Minibinder variants against a bacterial thiol-disulfide oxidoreductase

The target was a bacterial thiol-disulfide oxidoreductase.

Target sequence: MYAMKSKIIQLFCLLLLFACQKNDIEVFNGSNTNLTKLEGSWVVINYWADWCAPCIKEIPELNEFAHENKDIFVFTFNFDQLDQEDLAPVANKFNIKVPSLVTHPRDIWGIQTPPAVPATFFINPNGELSLSLFRPQTKDALNDILLDLKQAF

Starting minibinder sequence: SLRRLLLEATLRILEHALEDLTHNAAIKPPSWSRRQVERARETKRRQAEEVRRQMREVRRQLALV

Folding the sequences together gives this model.
């Protein structure tokens, strides 16, 4: 009886741990998530700002890249850290189809904020920063880089 | 060989990173001071130097494969 109650308590605690798994990564125009759900996939993060003309010109290329690579996670992050209320109209204005991280990538992966925008970060399936790019990229360049990163991993 | 393929992929990644670090296409925040801008330039210079060093090492290893 005591041993059976202990096993039931252990099973209940395991169920509570699964039920308490939080989606602590806040996302605009996408589902909230967590680091466990991102683990095992490549993650690409594009930093942008509305005052950054090269960032805005890059957006169609980033949208196409994300559309062609459904097996990875592609996010934008607003360099000025606009909240969702202010972010929504600006993201719509510039036709950003990619989900936006609201939670800061520094708080998720410990990566340093880029010194300028646009910046594109590739995070490997182990959650480690693999490559940082500090200029606009084409869809084809991003695809070639992703292929090389996957091959080298 | 698999080792050669991995080294070649690594070299292409490093070549892209170097090209990126040596282009001035990114824009600094308008609120940054001159000191913040110069610090960012120096950081990129150091990063480019490190990438060049890594590329030399990868090329040396490729010569042995």
């Amino acid at each position: 009886m005591y041993a059976m109650k202990s096993k039931i308590i252990q099973l209940f605690c395991l169920l509570l741990l699964f039920a308490c798994q939080k989606n602590d990564i806040e996302v605009f125009n996408g589902s909230n998530t967590n680091l466990t759900k991102l683990e095992g996939s490549w993650v690409v993060i594009n930093y942008w700002a509305d005052w950054c003309a090269p960032c805005i010109k890059e957006i169609p290329e980033l949208n196409e890249f994300a559309h062609e690579n459904k097996d990875i996670f592609v996010f934008t992050f607003n360099f000025d850290q606009l909240d969702q209320e202010d972010l929504a109209p600006v993201a719509n204005k510039f036709n950003i189809k990619v989900p936006s991280l609201v939670t800061h990538p520094r708080d998720i992966w410990g990566i340093q904020t880029p010194p300028a925008v646009p910046a594109t970060f590739f995070i490997n399936p182990n959650g480690e920063l693999s490559l940082s790019l500090f200029r606009p990229q084409t869809k084809d360049a991003l695809n070639d880089i992703l292929l090389d990163l996957k091959q080298a991993f | 060989s698999l080792r050669r393929l991995l080294l070649e992929a690594t070299l292409r990644i490093l070549e892209h990173a170097l090209e990126d670090l040596t282009h001035n296409a990114a824009i600094k925040p308008p609120s940054w001071s001159r000191r913040q801008v110069e610090r960012a330039r120096e950081t990129k210079r150091r990063q480019a130097e490190e990438v060049r060093r890594q590329m030399r090492e990868v090329r040396r290893q490729l010569a042995l494969v």

Every structure and binding effect described here was predicted by computation, not measured.

Checked in silico, Ile13His looked like a downgrade from the starting design. Ile13, in the binder's first helix, had rested against target Leu131, Asp148 and Leu149, whereas the histidine variant could not be placed reliably on the target. A polar ring probably suited the two leucines less well than a hydrocarbon side chain. The starting design remained the parent, the best design so far and the basis for the next mutation.

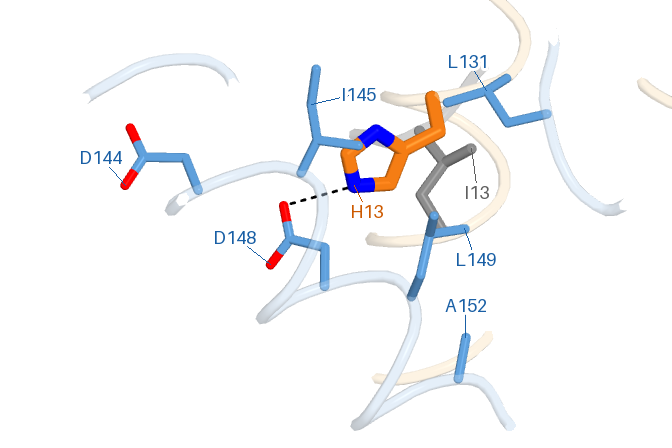
Ile13His beside target Leu131, Asp148 and Leu149, with the old side chain in gray, the new one in orange and target residues in blue. Here and below, any dashes link polar atoms that lie close in one sampled model; the text goes by what most predictions agree on, which may be fewer bonds.

Carrying Trp32Lys, the binder was predicted to be weaker than the parent. Trp32, in the binder's loop, had lain against target Pro115, and with lysine no dependable bound structure emerged. Aromatic faces pair well with proline rings, and a flexible, charged chain was presumably a poor substitute.

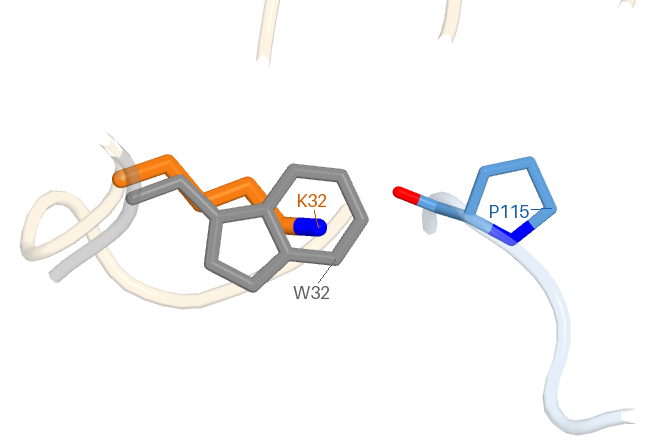
Trp32Lys laid onto the parent's pose, beside target Pro115.

The sequence containing Pro29Tyr was modelled as binding the target more loosely. Binder Pro29 had fitted against target Trp51 and Phe79, but the variant's position was uncertain. Proline both restrains a loop and offers a compact surface to aromatic rings, and the much larger tyrosine may have upset either role.

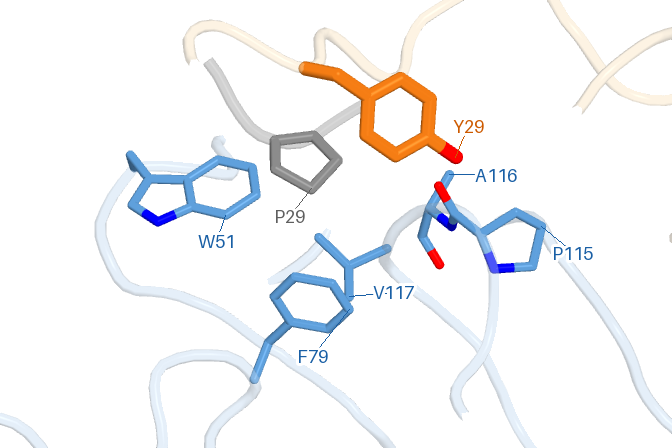
Pro29Tyr laid onto the parent's pose, near target Trp51 and Phe79.

The Asp20His variant's computed affinity for the target decreased. From the binder's first helix, Asp20 had contacted target Leu133, Phe134 and Arg135, hydrogen bonding to the backbone of the last two and forming a salt bridge with Arg135. The histidine variant gave no trustworthy complex. Its bulkier ring probably could not reproduce that close polar fit against the target's backbone.

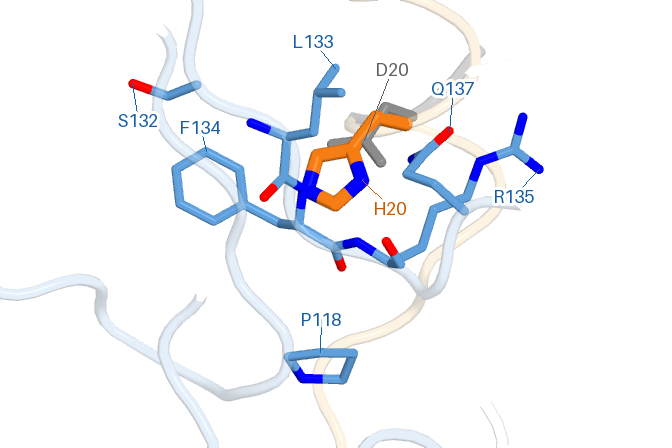
Asp20His laid onto the parent's pose, with target Leu133, Phe134 and Arg135.

Put simply, Asp20Ser was predicted to make the binder stick less tightly. Again no reliable arrangement replaced the aspartate's contacts with target Leu133, Phe134 and Arg135. Serine can hydrogen bond but may have been too short to reach the same backbone groups, which suggested that polarity alone was not enough here.

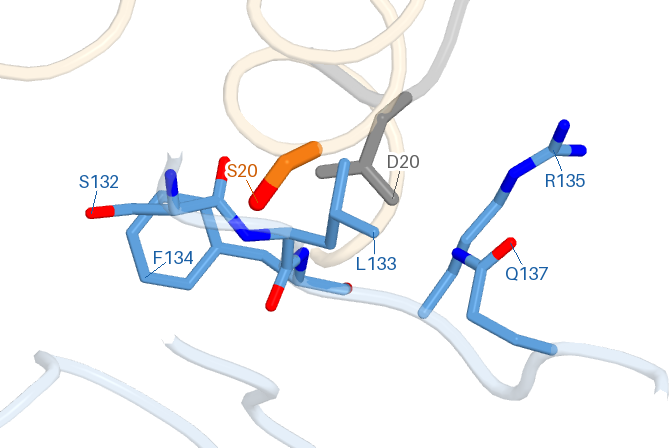
Asp20Ser laid onto the parent's pose, with target Leu133, Phe134 and Arg135.

For Ala26Leu, predicted affinity was similar to the parent's. Ala26, in the binder's loop, had touched target Ala116 and Phe134. The leucine variant could not be positioned with confidence, so contacts did not explain the neutral result. The starting design was still the parent.

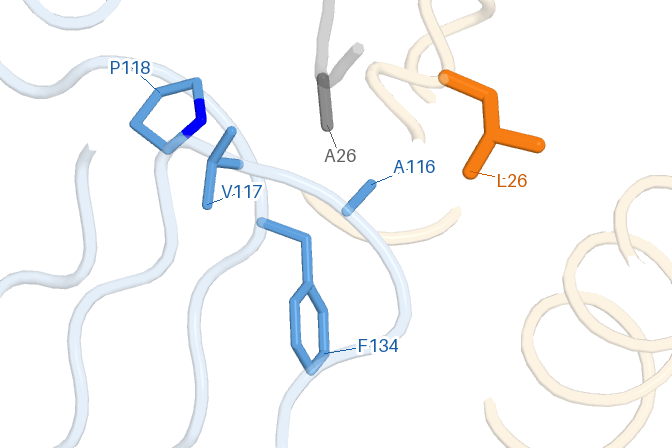
Ala26Leu laid onto the parent's pose, near target Ala116 and Phe134.

In silico, Lys28Phe looked like a large upgrade. The lysine in the binder's loop had contacted only target Ala116, while phenylalanine covered both Pro115 and Ala116. Elsewhere, Ala40 in the binder's second helix gained contact with target Pro115, and binder His23 lost contact with target Arg135. The likely benefit was that an aromatic ring matched this nonpolar target loop better than a charged side chain did. This variant became the parent.

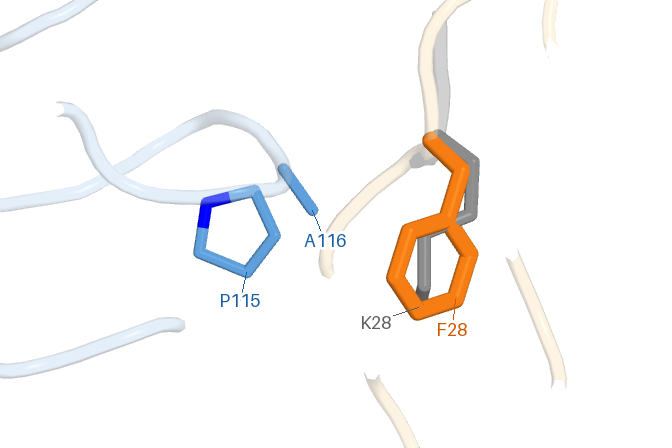
Lys28Phe beside target Pro115 and Ala116.

With Ala26Tyr, the binder was expected to be about as strong as its new parent. Alanine at this position now touched only target Ala116, and tyrosine did the same. The added ring found no further partner, which may explain why it brought no advantage. The mutation was not kept.

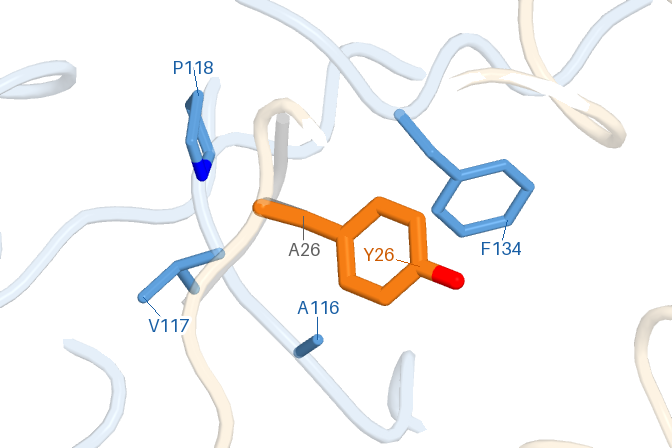
Ala26Tyr with target Ala116, Val117, Pro118 and Phe134.

The sequence containing Ala26Val bound with essentially unchanged tightness in the prediction. Valine kept the contact with target Ala116 and also reached Val117 and Phe134. Touching more of this nonpolar surface evidently did not ensure a better design, and alanine stayed.

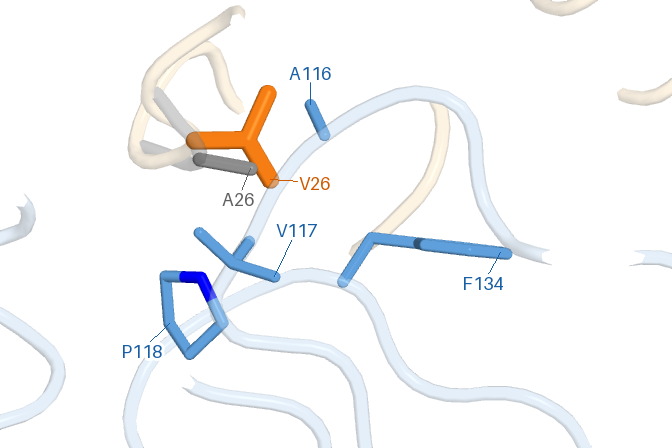
Ala26Val with target Ala116, Val117, Pro118 and Phe134.

The Ile27Ser variant's predicted affinity fell. Binder Ile27 had nestled against target Trp51 and Pro54 while its backbone hydrogen bonded to that of target Val117. Serine preserved the bond but traded both nonpolar contacts for one with target Cys52. Binder Ala26 and Phe28 also lost their respective contacts with target Ala116 and Pro115, although binder His23 regained target Arg135. Isoleucine's hydrophobic bulk probably helped seat this whole stretch of loop.

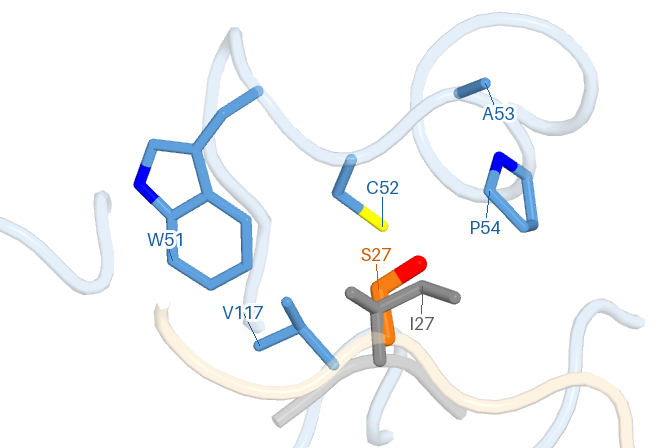
Ile27Ser among target Trp51, Cys52, Pro54 and Val117.

In short, Ala26Ser was modelled as leaving the binder sticking much as before. Where alanine had rested on target Ala116, serine only grazed Ala116, Val117 and Phe134. Binder His16 gained a hydrogen bond to target Gln137 and binder Ile27 reached target Cys52, while binder Phe28 lost target Pro115. The parent was retained. With small, large, polar and nonpolar replacements all neutral, the side chain at binder position 26 seemed to matter little.

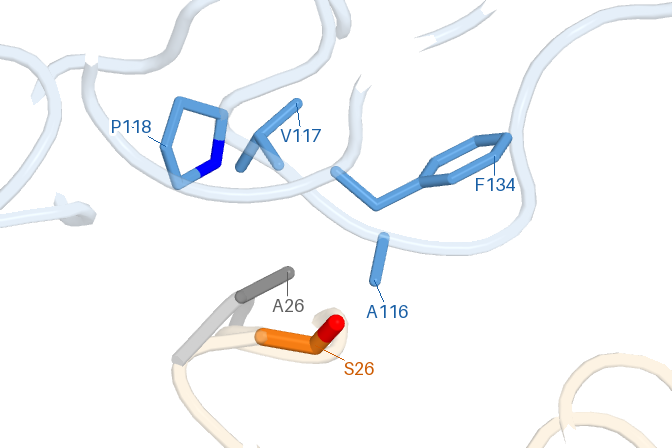
Ala26Ser with target Ala116, Val117, Pro118 and Phe134.

For Pro30Val, computed affinity was far lower than the parent's. Binder Pro30 had lain against target Trp51, and the valine variant had no convincing bound arrangement. Since valine is also small and nonpolar, the loss pointed to something particular to proline, perhaps the fit of its ring against tryptophan or its restraint of the loop backbone.

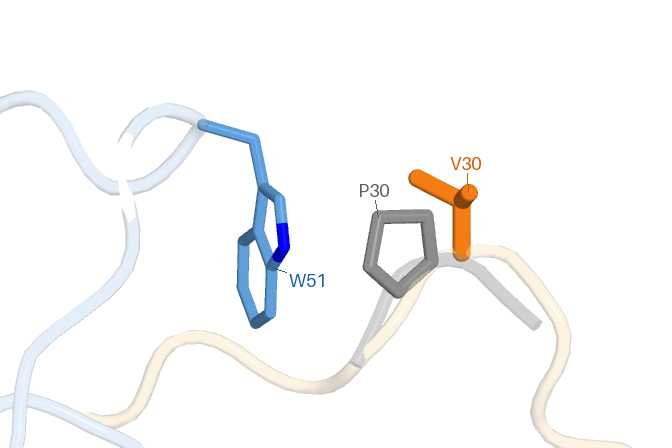
Pro30Val laid onto the parent's pose, beside target Trp51.

Checked computationally, Glu19His looked like a wash. Glu19, in the binder's first helix, had formed a salt bridge with target Arg135. Histidine stayed against that arginine and hydrogen bonded to it, while binder Asp20 lost its own salt bridge to the same residue. Giving up both charge pairs at no evident cost suggested that neutral polar contacts could serve as well there. The mutation was not carried forward.

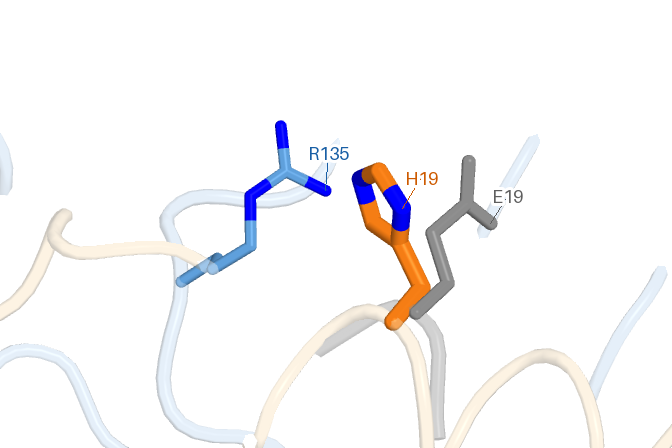
Glu19His beside target Arg135.

Carrying Ile27Pro, the binder was predicted to be far weaker than the parent. Isoleucine had supplied contacts with target Trp51 and Pro54 and a backbone hydrogen bond to target Val117, whereas the proline variant could not be placed reliably. Proline lacks a backbone amide hydrogen and restricts the chain's shape, so it may have disrupted the bond as well as the packing. That would fit the milder loss with serine, which had kept the bond.

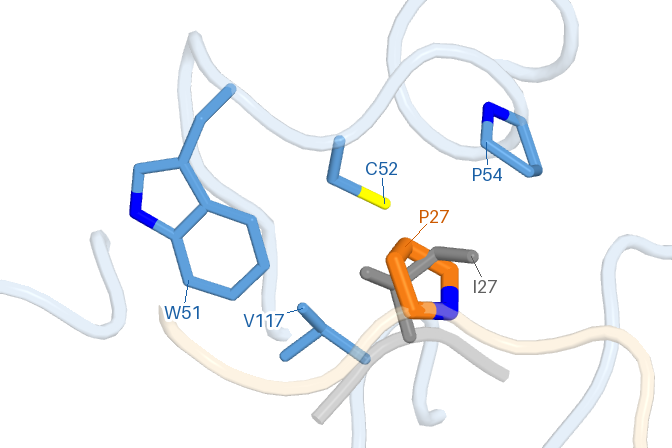
Ile27Pro laid onto the parent's pose, among target Trp51, Pro54 and Val117.

The sequence containing Leu6Lys was predicted to bind the target much more tightly. Leu6, early in the binder's first helix, had touched target Ala152. Lysine kept that contact and added a hydrogen bond to the backbone of Phe153, the target's last residue. Binder Ala9 and His23 gained contacts with target Asp148 and Arg135 respectively, and binder His16 hydrogen bonded to target Gln137, while binder Ala26 lost target Ala116. Lysine's hydrocarbon stem and polar tip plausibly suited this edge of the site, though the shifts elsewhere may have contributed. The variant became the parent, now carrying Leu6Lys and Lys28Phe.

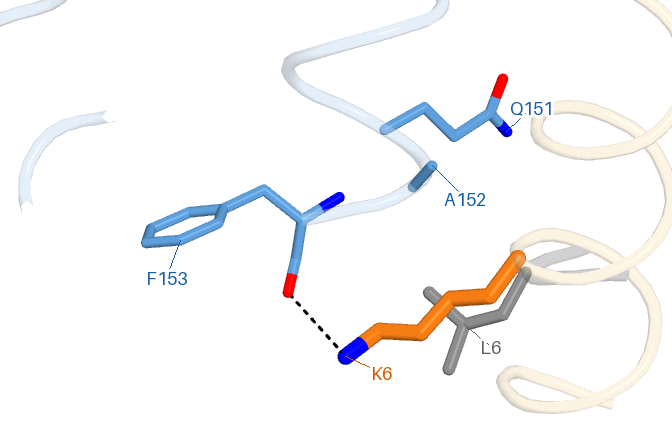
Leu6Lys beside target Gln151, Ala152 and Phe153.

The Asp20Asn variant's modelled affinity increased. In this parent, binder Asp20 had hydrogen bonded to target Gln137 and the backbone of target Phe134, and paired with the charge of target Arg135. Asparagine gave up the salt bridge, the Gln137 bond and packing against Phe134, but bonded to the backbones of both Phe134 and Arg135 and stayed against target Leu133.

Nearby, the backbones of binder His23 and Ala25 gained hydrogen bonds to target Arg135 and Phe134 respectively, and binder Asn24 met target Phe134. Binder His16 lost its bond to target Gln137, and His23 no longer packed against the arginine. Set beside histidine and serine, which had been tested on the starting design, the result suggested that this position needed aspartate's size and hydrogen bonding more than its charge. Asp20Asn was carried forward.

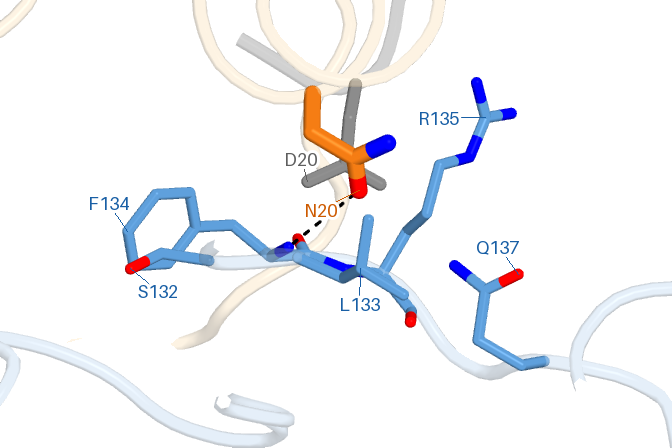
Asp20Asn with target Leu133, Phe134, Arg135 and Gln137.

Put simply, Ala25Gly was expected to leave the binder sticking about as tightly as before. Binder Ala25 had touched target Arg135 and shared a backbone hydrogen bond with target Phe134, whereas glycine only brushed that region. Binder His23 lost its bond to target Arg135, and binder Asn24 and Ala26 lost contact with target Phe134. These losses did not account for the neutral outcome, and alanine was retained.

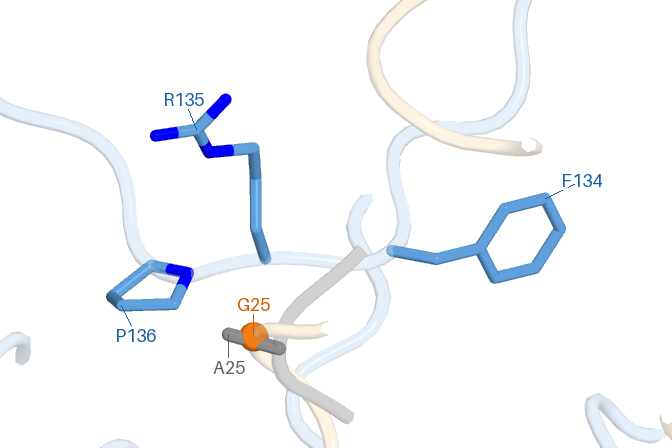
Ala25Gly near target Phe134, Arg135 and Pro136.

For Asn24Pro, predicted affinity was higher than the parent's. Asn24, in the binder's loop, had leaned on target Phe134. Proline made only glancing contact with target Phe134 and Arg135, while binder Asn20 gained packing against Phe134. With so little direct contact, proline may have helped by steadying the loop just after the first helix. The mutation was kept.

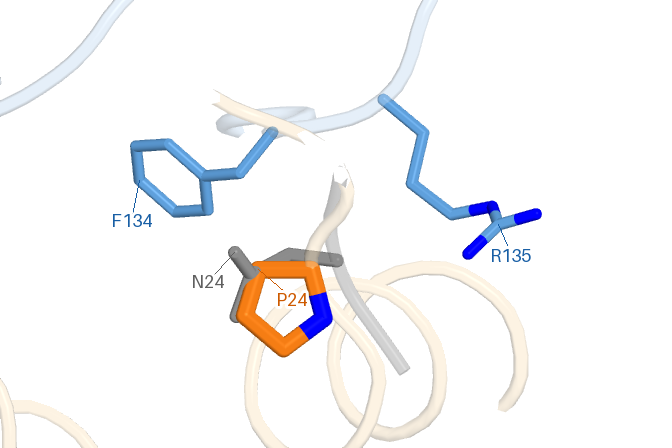
Asn24Pro beside target Phe134 and Arg135.

That variant was the best design overall. It combined Leu6Lys, Asp20Asn, Asn24Pro and Lys28Phe, had a confidently modelled interface, and was predicted to bind far better than the starting design.

Final sequence: SLRRLKLEATLRILEHALENLTHPAAIFPPSWSRRQVERARETKRRQAEEVRRQMREVRRQLALV

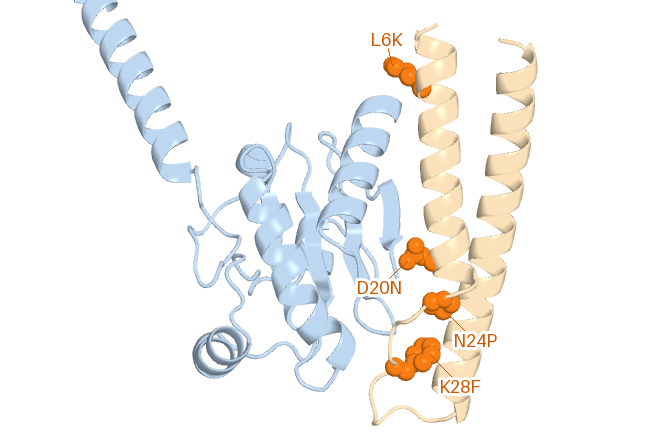
The final complex, with the target in pale blue, the binder in pale orange and the side chains changed by Leu6Lys, Asp20Asn, Asn24Pro and Lys28Phe as orange spheres.

The predictions favored a binder loop with a well-defined nonpolar face. Binder Ile27, Pro29 and Pro30 gathered around target Trp51, with Ile27 also bonded to the backbone of target Val117, while the binder's aromatic Phe28 and Trp32 covered target Pro115. Proline was preferred over asparagine at binder position 24. Position 26 tolerated every replacement tried without gain, as did positions 19 and 25 in one test each.

Along the binder's first helix, the predictions favored hydrophobic Ile13 against target Leu131 and Leu149, and a neutral amide at position 20 to hydrogen bond with the backbone of target Phe134 and Arg135. Lysine was strongly preferred over leucine at binder position 6, although it was not among the final model's contacts and its role remained uncertain. The binder changes to avoid were histidine at 13, histidine or serine at 20, serine at 27, tyrosine at 29 and lysine at 28 or 32. Proline at 27 and valine at 30 carried especially large predicted penalties.